The target is a DUF2513 domain-containing protein from Bacillaceae, possibly one domain of it: MKRDMELIRKILLHLEEKQDVNNWDSVVIEKYDPKVISYHIKLLYQAGLIEAKPLNTKDSYGMWLAKGLTWDGHDFIDAIKNDNIWAKIKGGIKSKGLELGQVSFAVLKEYAKMELKNILGIDG

The starting binder is a nanobody: QVQLVESGGGLVQPGRSLRLSCAASGYSSIILYMAWYRQAPGKQRELVASIFYYGSTYYADSVKGRFTISRDNGKNTVYLQMNSLKPEDTAVYYCNVQGEDYWGQGTQVTVSS

The target site combines loop residues, including Asp20, Trp24, Ser26 and Met63, with helical Pro34, Asp59 and Ser60 and strand residues Lys53 and Leu65. Numbering runs sequentially along each chain, not by an antibody scheme.

All structures and effects on binding are plausible guesses from computation, not measurements. Each mutant is compared with the parent, the best design so far. The first parent has no reliable placement on the target.

Q: What happens on changing the binder's isoleucine 31 to phenylalanine and leucine 32 to lysine, both in CDR1?

A: The pair is predicted to impair binding. It adds a ring and a positive charge, but neither design docks reliably, so contacts cannot explain the loss. The parent stays.

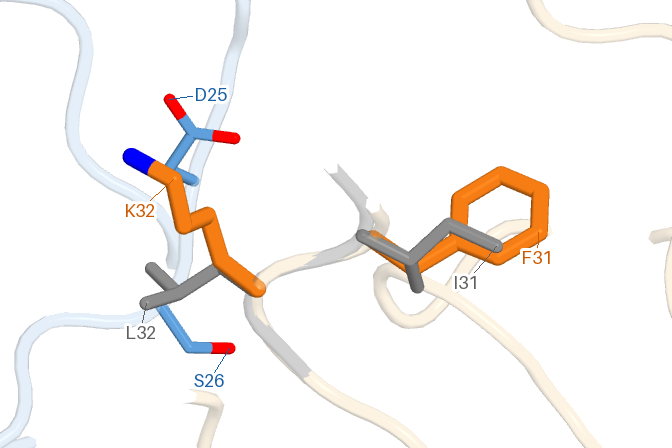
Ile31 to Phe and Leu32 to Lys near target Asp25 and Ser26, with the old binder laid onto the new pose, old side chains gray, new ones orange and target residues blue. Dashes in these pictures mark polar contacts in a single prediction; the text follows the consensus of the predictions, so the two can differ.

Q: What about serine 28 to proline in CDR1, with glutamine 98 to glycine in CDR3?

A: This is expected to hurt. Proline restricts a backbone and glycine loosens it, but the placement stays uncertain, and neither change is kept.

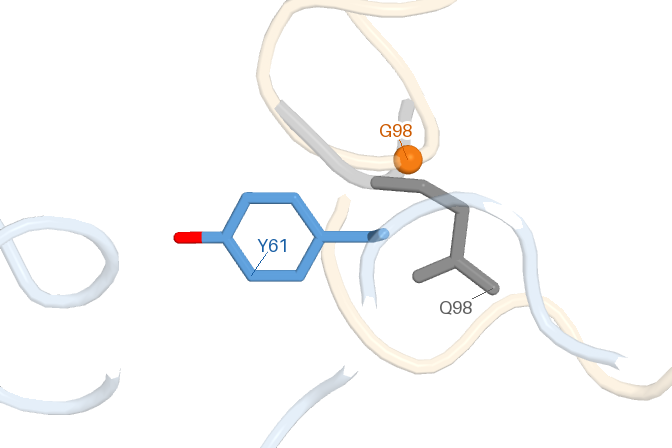
Gln98 to Gly near target Tyr61, with the old binder laid onto the new pose.

Q: How does isoleucine 31 to leucine fare alongside tyrosine 54 to arginine in CDR2?

A: It is predicted to impair binding, so the parent stands. Trading an aromatic ring for a charge is the bigger chemical step, though no dependable contacts show the cause.

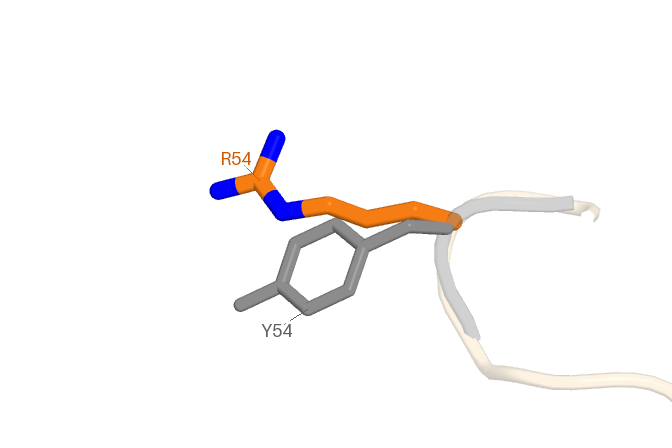
Tyr54 to Arg, with the old binder laid onto the new pose and no target residue close enough to draw.

Q: What if isoleucine 31 to leucine comes with isoleucine 30 to serine, also in CDR1?

A: Predicted binding is about unchanged. A small polar residue at 30 seems tolerable in this pairing, but no clear pose emerges and the parent remains.

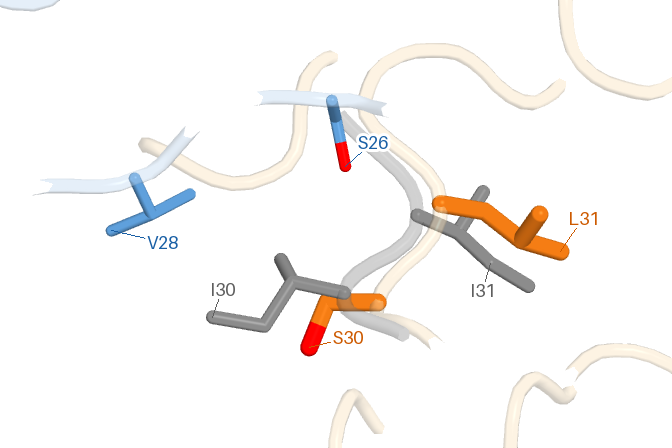
Ile30 to Ser and Ile31 to Leu near target Ser26 and Val28.

Q: What follows from tyrosine 58 to phenylalanine in CDR2 and glycine 99 to leucine in CDR3?

A: These changes are expected to hurt and are dropped. One removes a hydroxyl and the other adds bulk, with no settled interface to tell their effects apart.

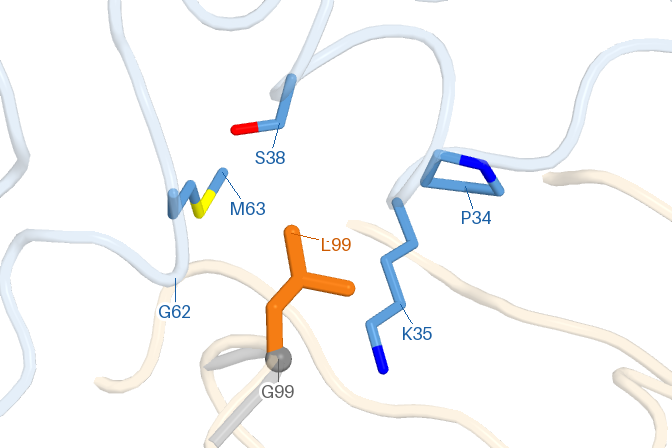
Gly99 to Leu near target Pro34, Lys35 and Met63, with the old binder laid onto the new pose.

Q: How do phenylalanine 52 to histidine and tyrosine 58 to histidine affect CDR2?

A: Together they are predicted to impair binding. Both rings become smaller and more polar, though the docking is too uncertain to blame that. The parent is kept.

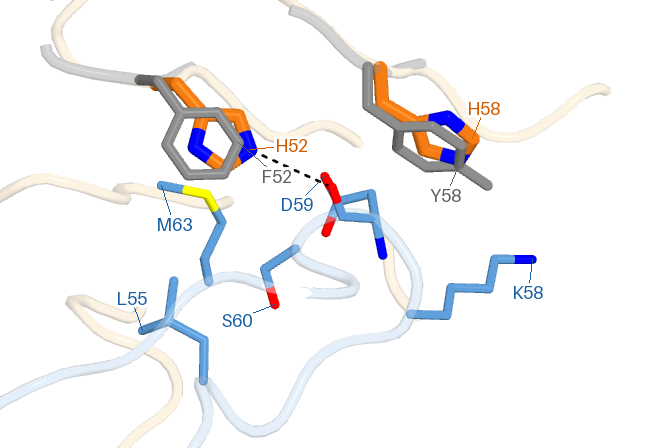
Phe52 to His and Tyr58 to His near target Leu55, Asp59, Ser60 and Met63.

Q: What comes of leucine 32 to phenylalanine with glutamine 98 to glycine?

A: The mutant is expected to hurt binding and is set aside, again without a trustworthy pose. Gly98 has now appeared in two losses, which makes it a suspect, although it is never tested alone.

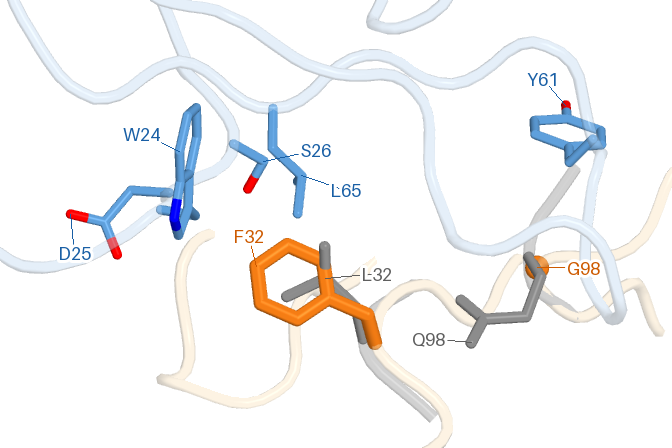
Leu32 to Phe and Gln98 to Gly near target Trp24, Ser26 and Leu65, with the old binder laid onto the new pose.

Q: What do serine 28 to isoleucine and isoleucine 30 to threonine do in CDR1?

A: They are predicted to improve binding, and this mutant becomes the parent. A credible pose now appears. The binder's Ile28 rests against target Asp20 and hydrogen-bonds to it through its own backbone. Thr30 lies against target Ser26 and Val28, while its backbone bonds to target Asp25 and to the backbone of Ser26.

Both new side chains branch close to the main chain, which favors an extended shape and may help CDR1 line up with this target loop. Neither change can take the credit alone.

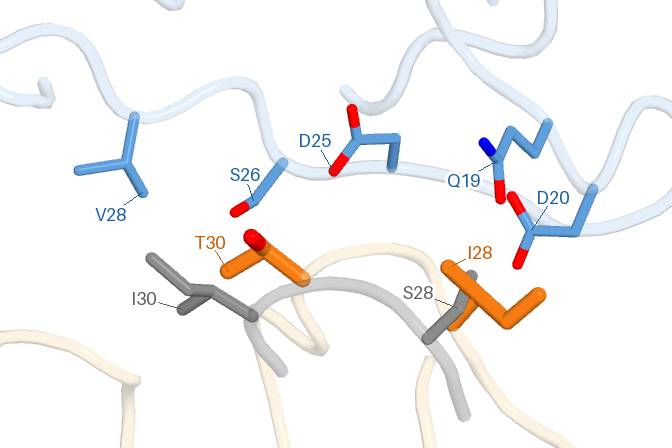
Ser28 to Ile and Ile30 to Thr near target Asp20, Asp25, Ser26 and Val28.

Q: What is the effect of serine 56 to leucine in CDR2 with glycine 99 to valine?

A: It is expected to hurt, and the parent stays. The binder's Ser56 has no lasting target contact, while Gly99 just grazes target Leu55 and Thr57. The mutant loses its reliable pose, perhaps because valine crowds that spot or restricts the bend of CDR3.

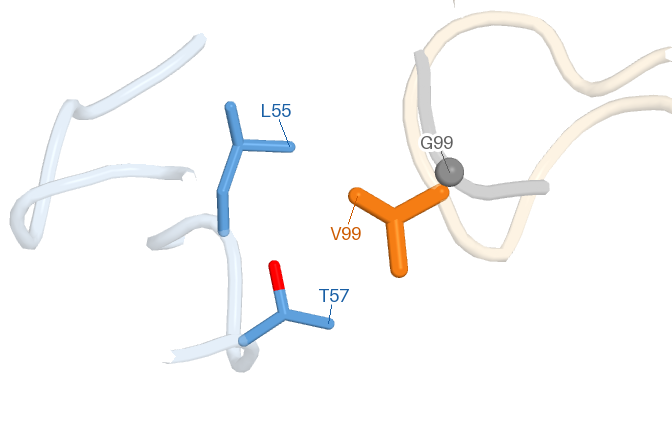
Gly99 to Val near target Leu55 and Thr57.

Q: What about serine 29 to asparagine in CDR1 and tyrosine 54 to aspartate?

A: The pair is predicted to impair binding severely and is discarded. In the parent, Ser29 hydrogen-bonds to target Asp20 through both side chain and backbone and touches Asp25. The binder's Tyr54 covers target Pro34 and Met63. The mutant's placement is uncertain: asparagine may be too long for serine's niche, and aspartate is a poor partner for a nonpolar patch.

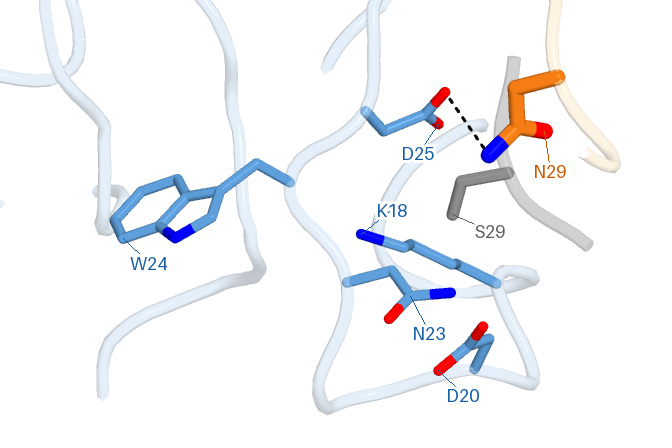
Ser29 to Asn near target Lys18, Asp20 and Asp25.

Q: How does tyrosine 27 to phenylalanine in CDR1 fare with tyrosine 58 to glutamate?

A: This is expected to hurt greatly, so the parent holds. The binder's Tyr27 leans on target Asn23 and hydrogen-bonds to the backbone of Trp24, while Tyr58 lies against target Asp59. Phenylalanine lacks the hydroxyl for that bond, and glutamate could repel Asp59. Either might explain why no clear pose survives.

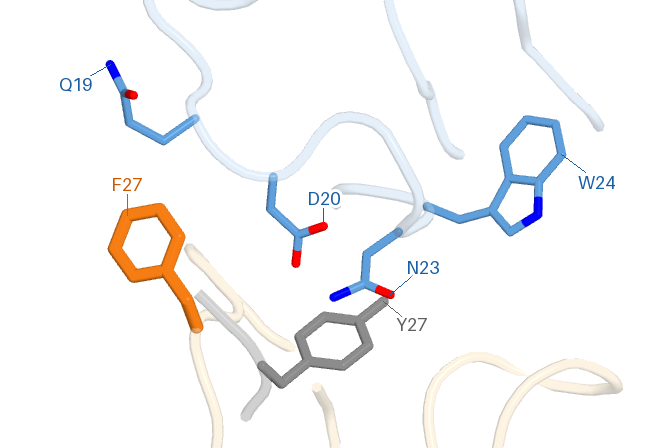
Tyr27 to Phe near target Asp20, Asn23 and Trp24.

Q: What if serine 50 to threonine in CDR2 accompanies glycine 99 to valine?

A: The changes are predicted to impair binding sharply and are not kept. The binder's Ser50 hydrogen-bonds to target Asp59, and threonine's extra methyl might disturb that geometry. Val99 could again crowd target Leu55 and Thr57. Both mutants carrying it lose the pose, which suggests, without proving, that this position needs to stay small.

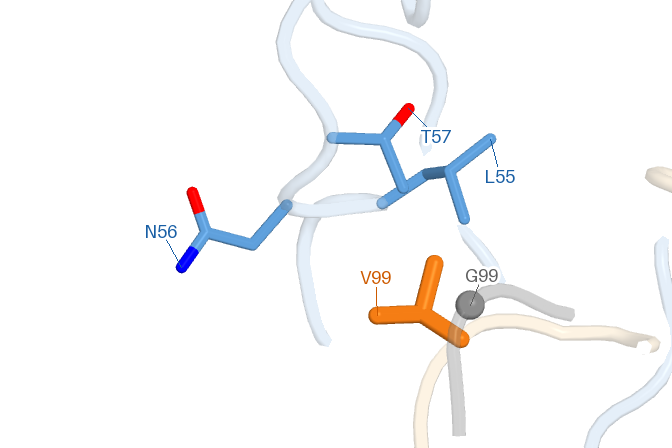
Gly99 to Val near target Leu55, Asn56 and Thr57, with the mutant laid onto the parent's pose.

Q: What results from tyrosine 27 to leucine with tyrosine 58 to arginine?

A: The mutant is expected to hurt binding badly and is dropped, with no dependable placement. Leucine cannot make Tyr27's bond to target Trp24. Arginine could in principle pair with target Asp59, yet mutants with either charge at 58 fare poorly. Both also lack Tyr27, so the cause may be that shared loss or the missing ring at 58.

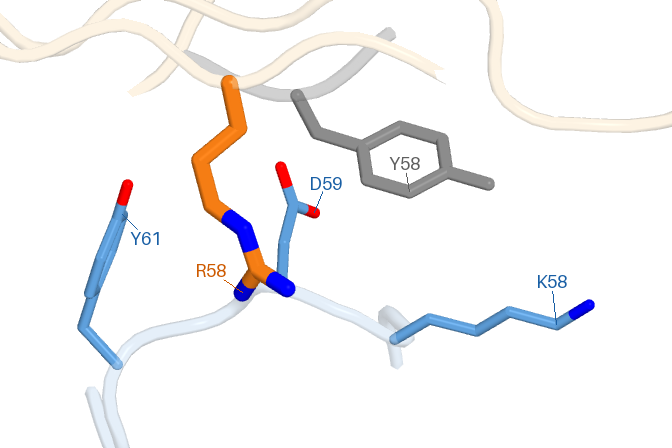
Tyr58 to Arg near target Lys58, Asp59 and Tyr61.

Q: What happens with tyrosine 33 to lysine in CDR1 and serine 56 to leucine?

A: They are predicted to improve binding greatly, giving a new parent. The old Tyr33 touches target Leu55, Thr57 and Asp59 and hydrogen-bonds to Asp59. Lys33 still lies against Asp59, but now forms a salt bridge with it and hydrogen-bonds to target Thr57 and Ser60. A flexible, positive side chain seems well suited to this cluster of oxygen atoms.

The binder's Leu56 meets target Tyr61, adding nonpolar contact where serine made nothing steady. The gain comes despite the binder's Phe52 losing touch with target Leu55. Neither change is isolated, but Leu56's presence here adds to the suspicion that Val99 drove their earlier joint loss.

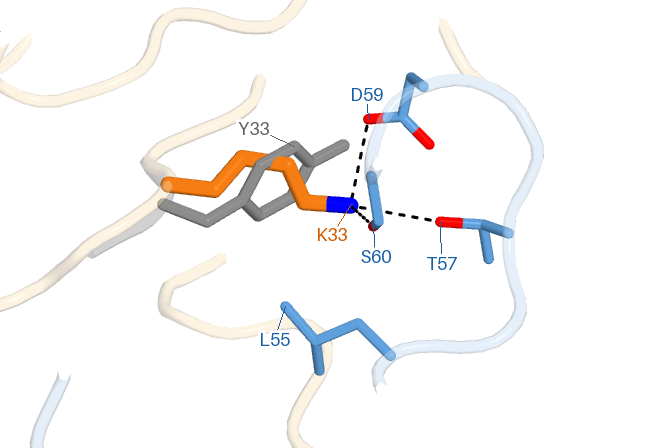
Tyr33 to Lys near target Leu55, Thr57, Asp59 and Ser60.

Q: What about phenylalanine 52 to aspartate and tyrosine 53 to phenylalanine, both in CDR2?

A: These are expected to hurt considerably, and the parent stays. Its Phe52 nestles against target Ser60, Tyr61 and Met63, and its Tyr53 against target Val28. The mutant no longer docks convincingly. Aspartate is the likelier cause, since it replaces a packed ring with a charge near target Asp59, though Tyr53's hydroxyl could also matter.

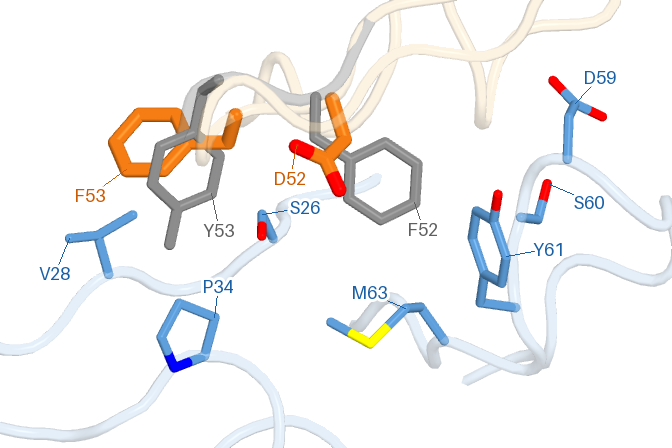
Phe52 to Asp and Tyr53 to Phe near target Val28, Ser60, Tyr61 and Met63, with the mutant laid onto the parent's pose.

Q: How does tyrosine 54 to threonine fare with glutamate 100 to tyrosine in CDR3?

A: It is predicted to impair binding heavily and is not adopted. The binder's Tyr54 rests on target Pro34, while Glu100 hydrogen-bonds to target Trp24 and forms a salt bridge with Lys53. Threonine may fall short of the proline, and tyrosine cannot supply the negative charge. The placement becomes unreliable.

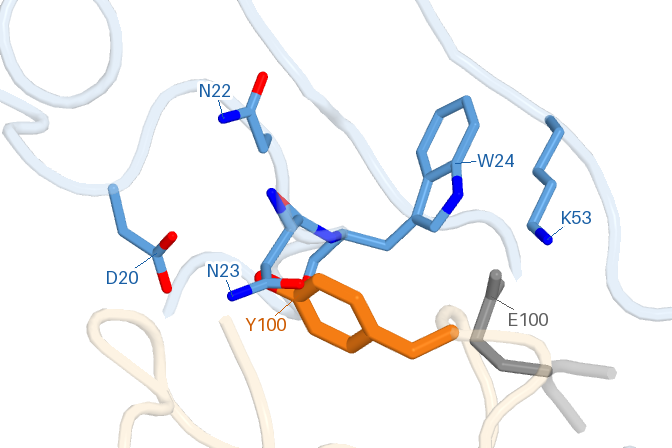
Glu100 to Tyr near target Trp24 and Lys53, with the mutant laid onto the parent's pose.

The best design overall carries Ile28, Thr30, Lys33 and Leu56: QVQLVESGGGLVQPGRSLRLSCAASGYISTILKMAWYRQAPGKQRELVASIFYYGLTYYADSVKGRFTISRDNGKNTVYLQMNSLKPEDTAVYYCNVQGEDYWGQGTQVTVSS

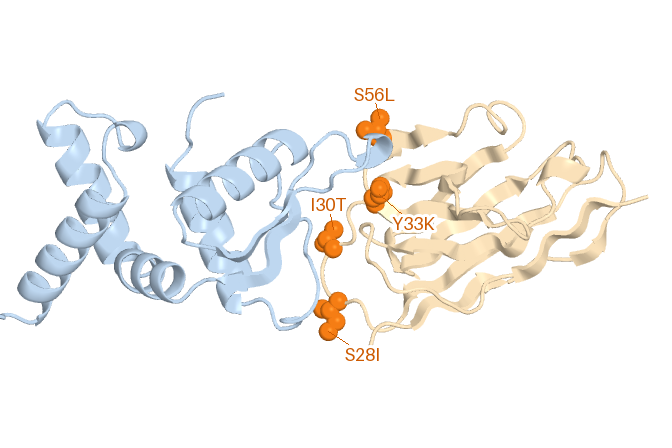
The whole final complex, with the target pale blue, the binder pale orange and side chains that differ from the start as orange spheres.

This design is predicted to bind far better than the start, with moderate confidence in its interface. Because changes come in pairs, individual preferences remain inferences.

Along the target loop from Asp20 to Val28, the predictions favor a CDR1 that hydrogen-bonds through its backbone, with branched Ile28 and Thr30, a small Ser29 and a hydroxyl-bearing Tyr27. Around target Asp59, they favor a positive Lys33, supported by Ser50 and Tyr58.

Nonpolar contact comes from the binder's Leu32 on target Met63 and Leu65, the rings at binder positions 52 to 54 on target Tyr61, Met63, Val28 and Pro34, and Leu56 on target Tyr61. In CDR3, the polar Gln98 and Glu100 hold target Trp24, with Glu100's negative charge matching target Lys53.

The predictions weigh against adding bulk at Gly99, replacing the packed CDR2 rings with charged or small polar residues, and removing the side chains that bond to target Trp24.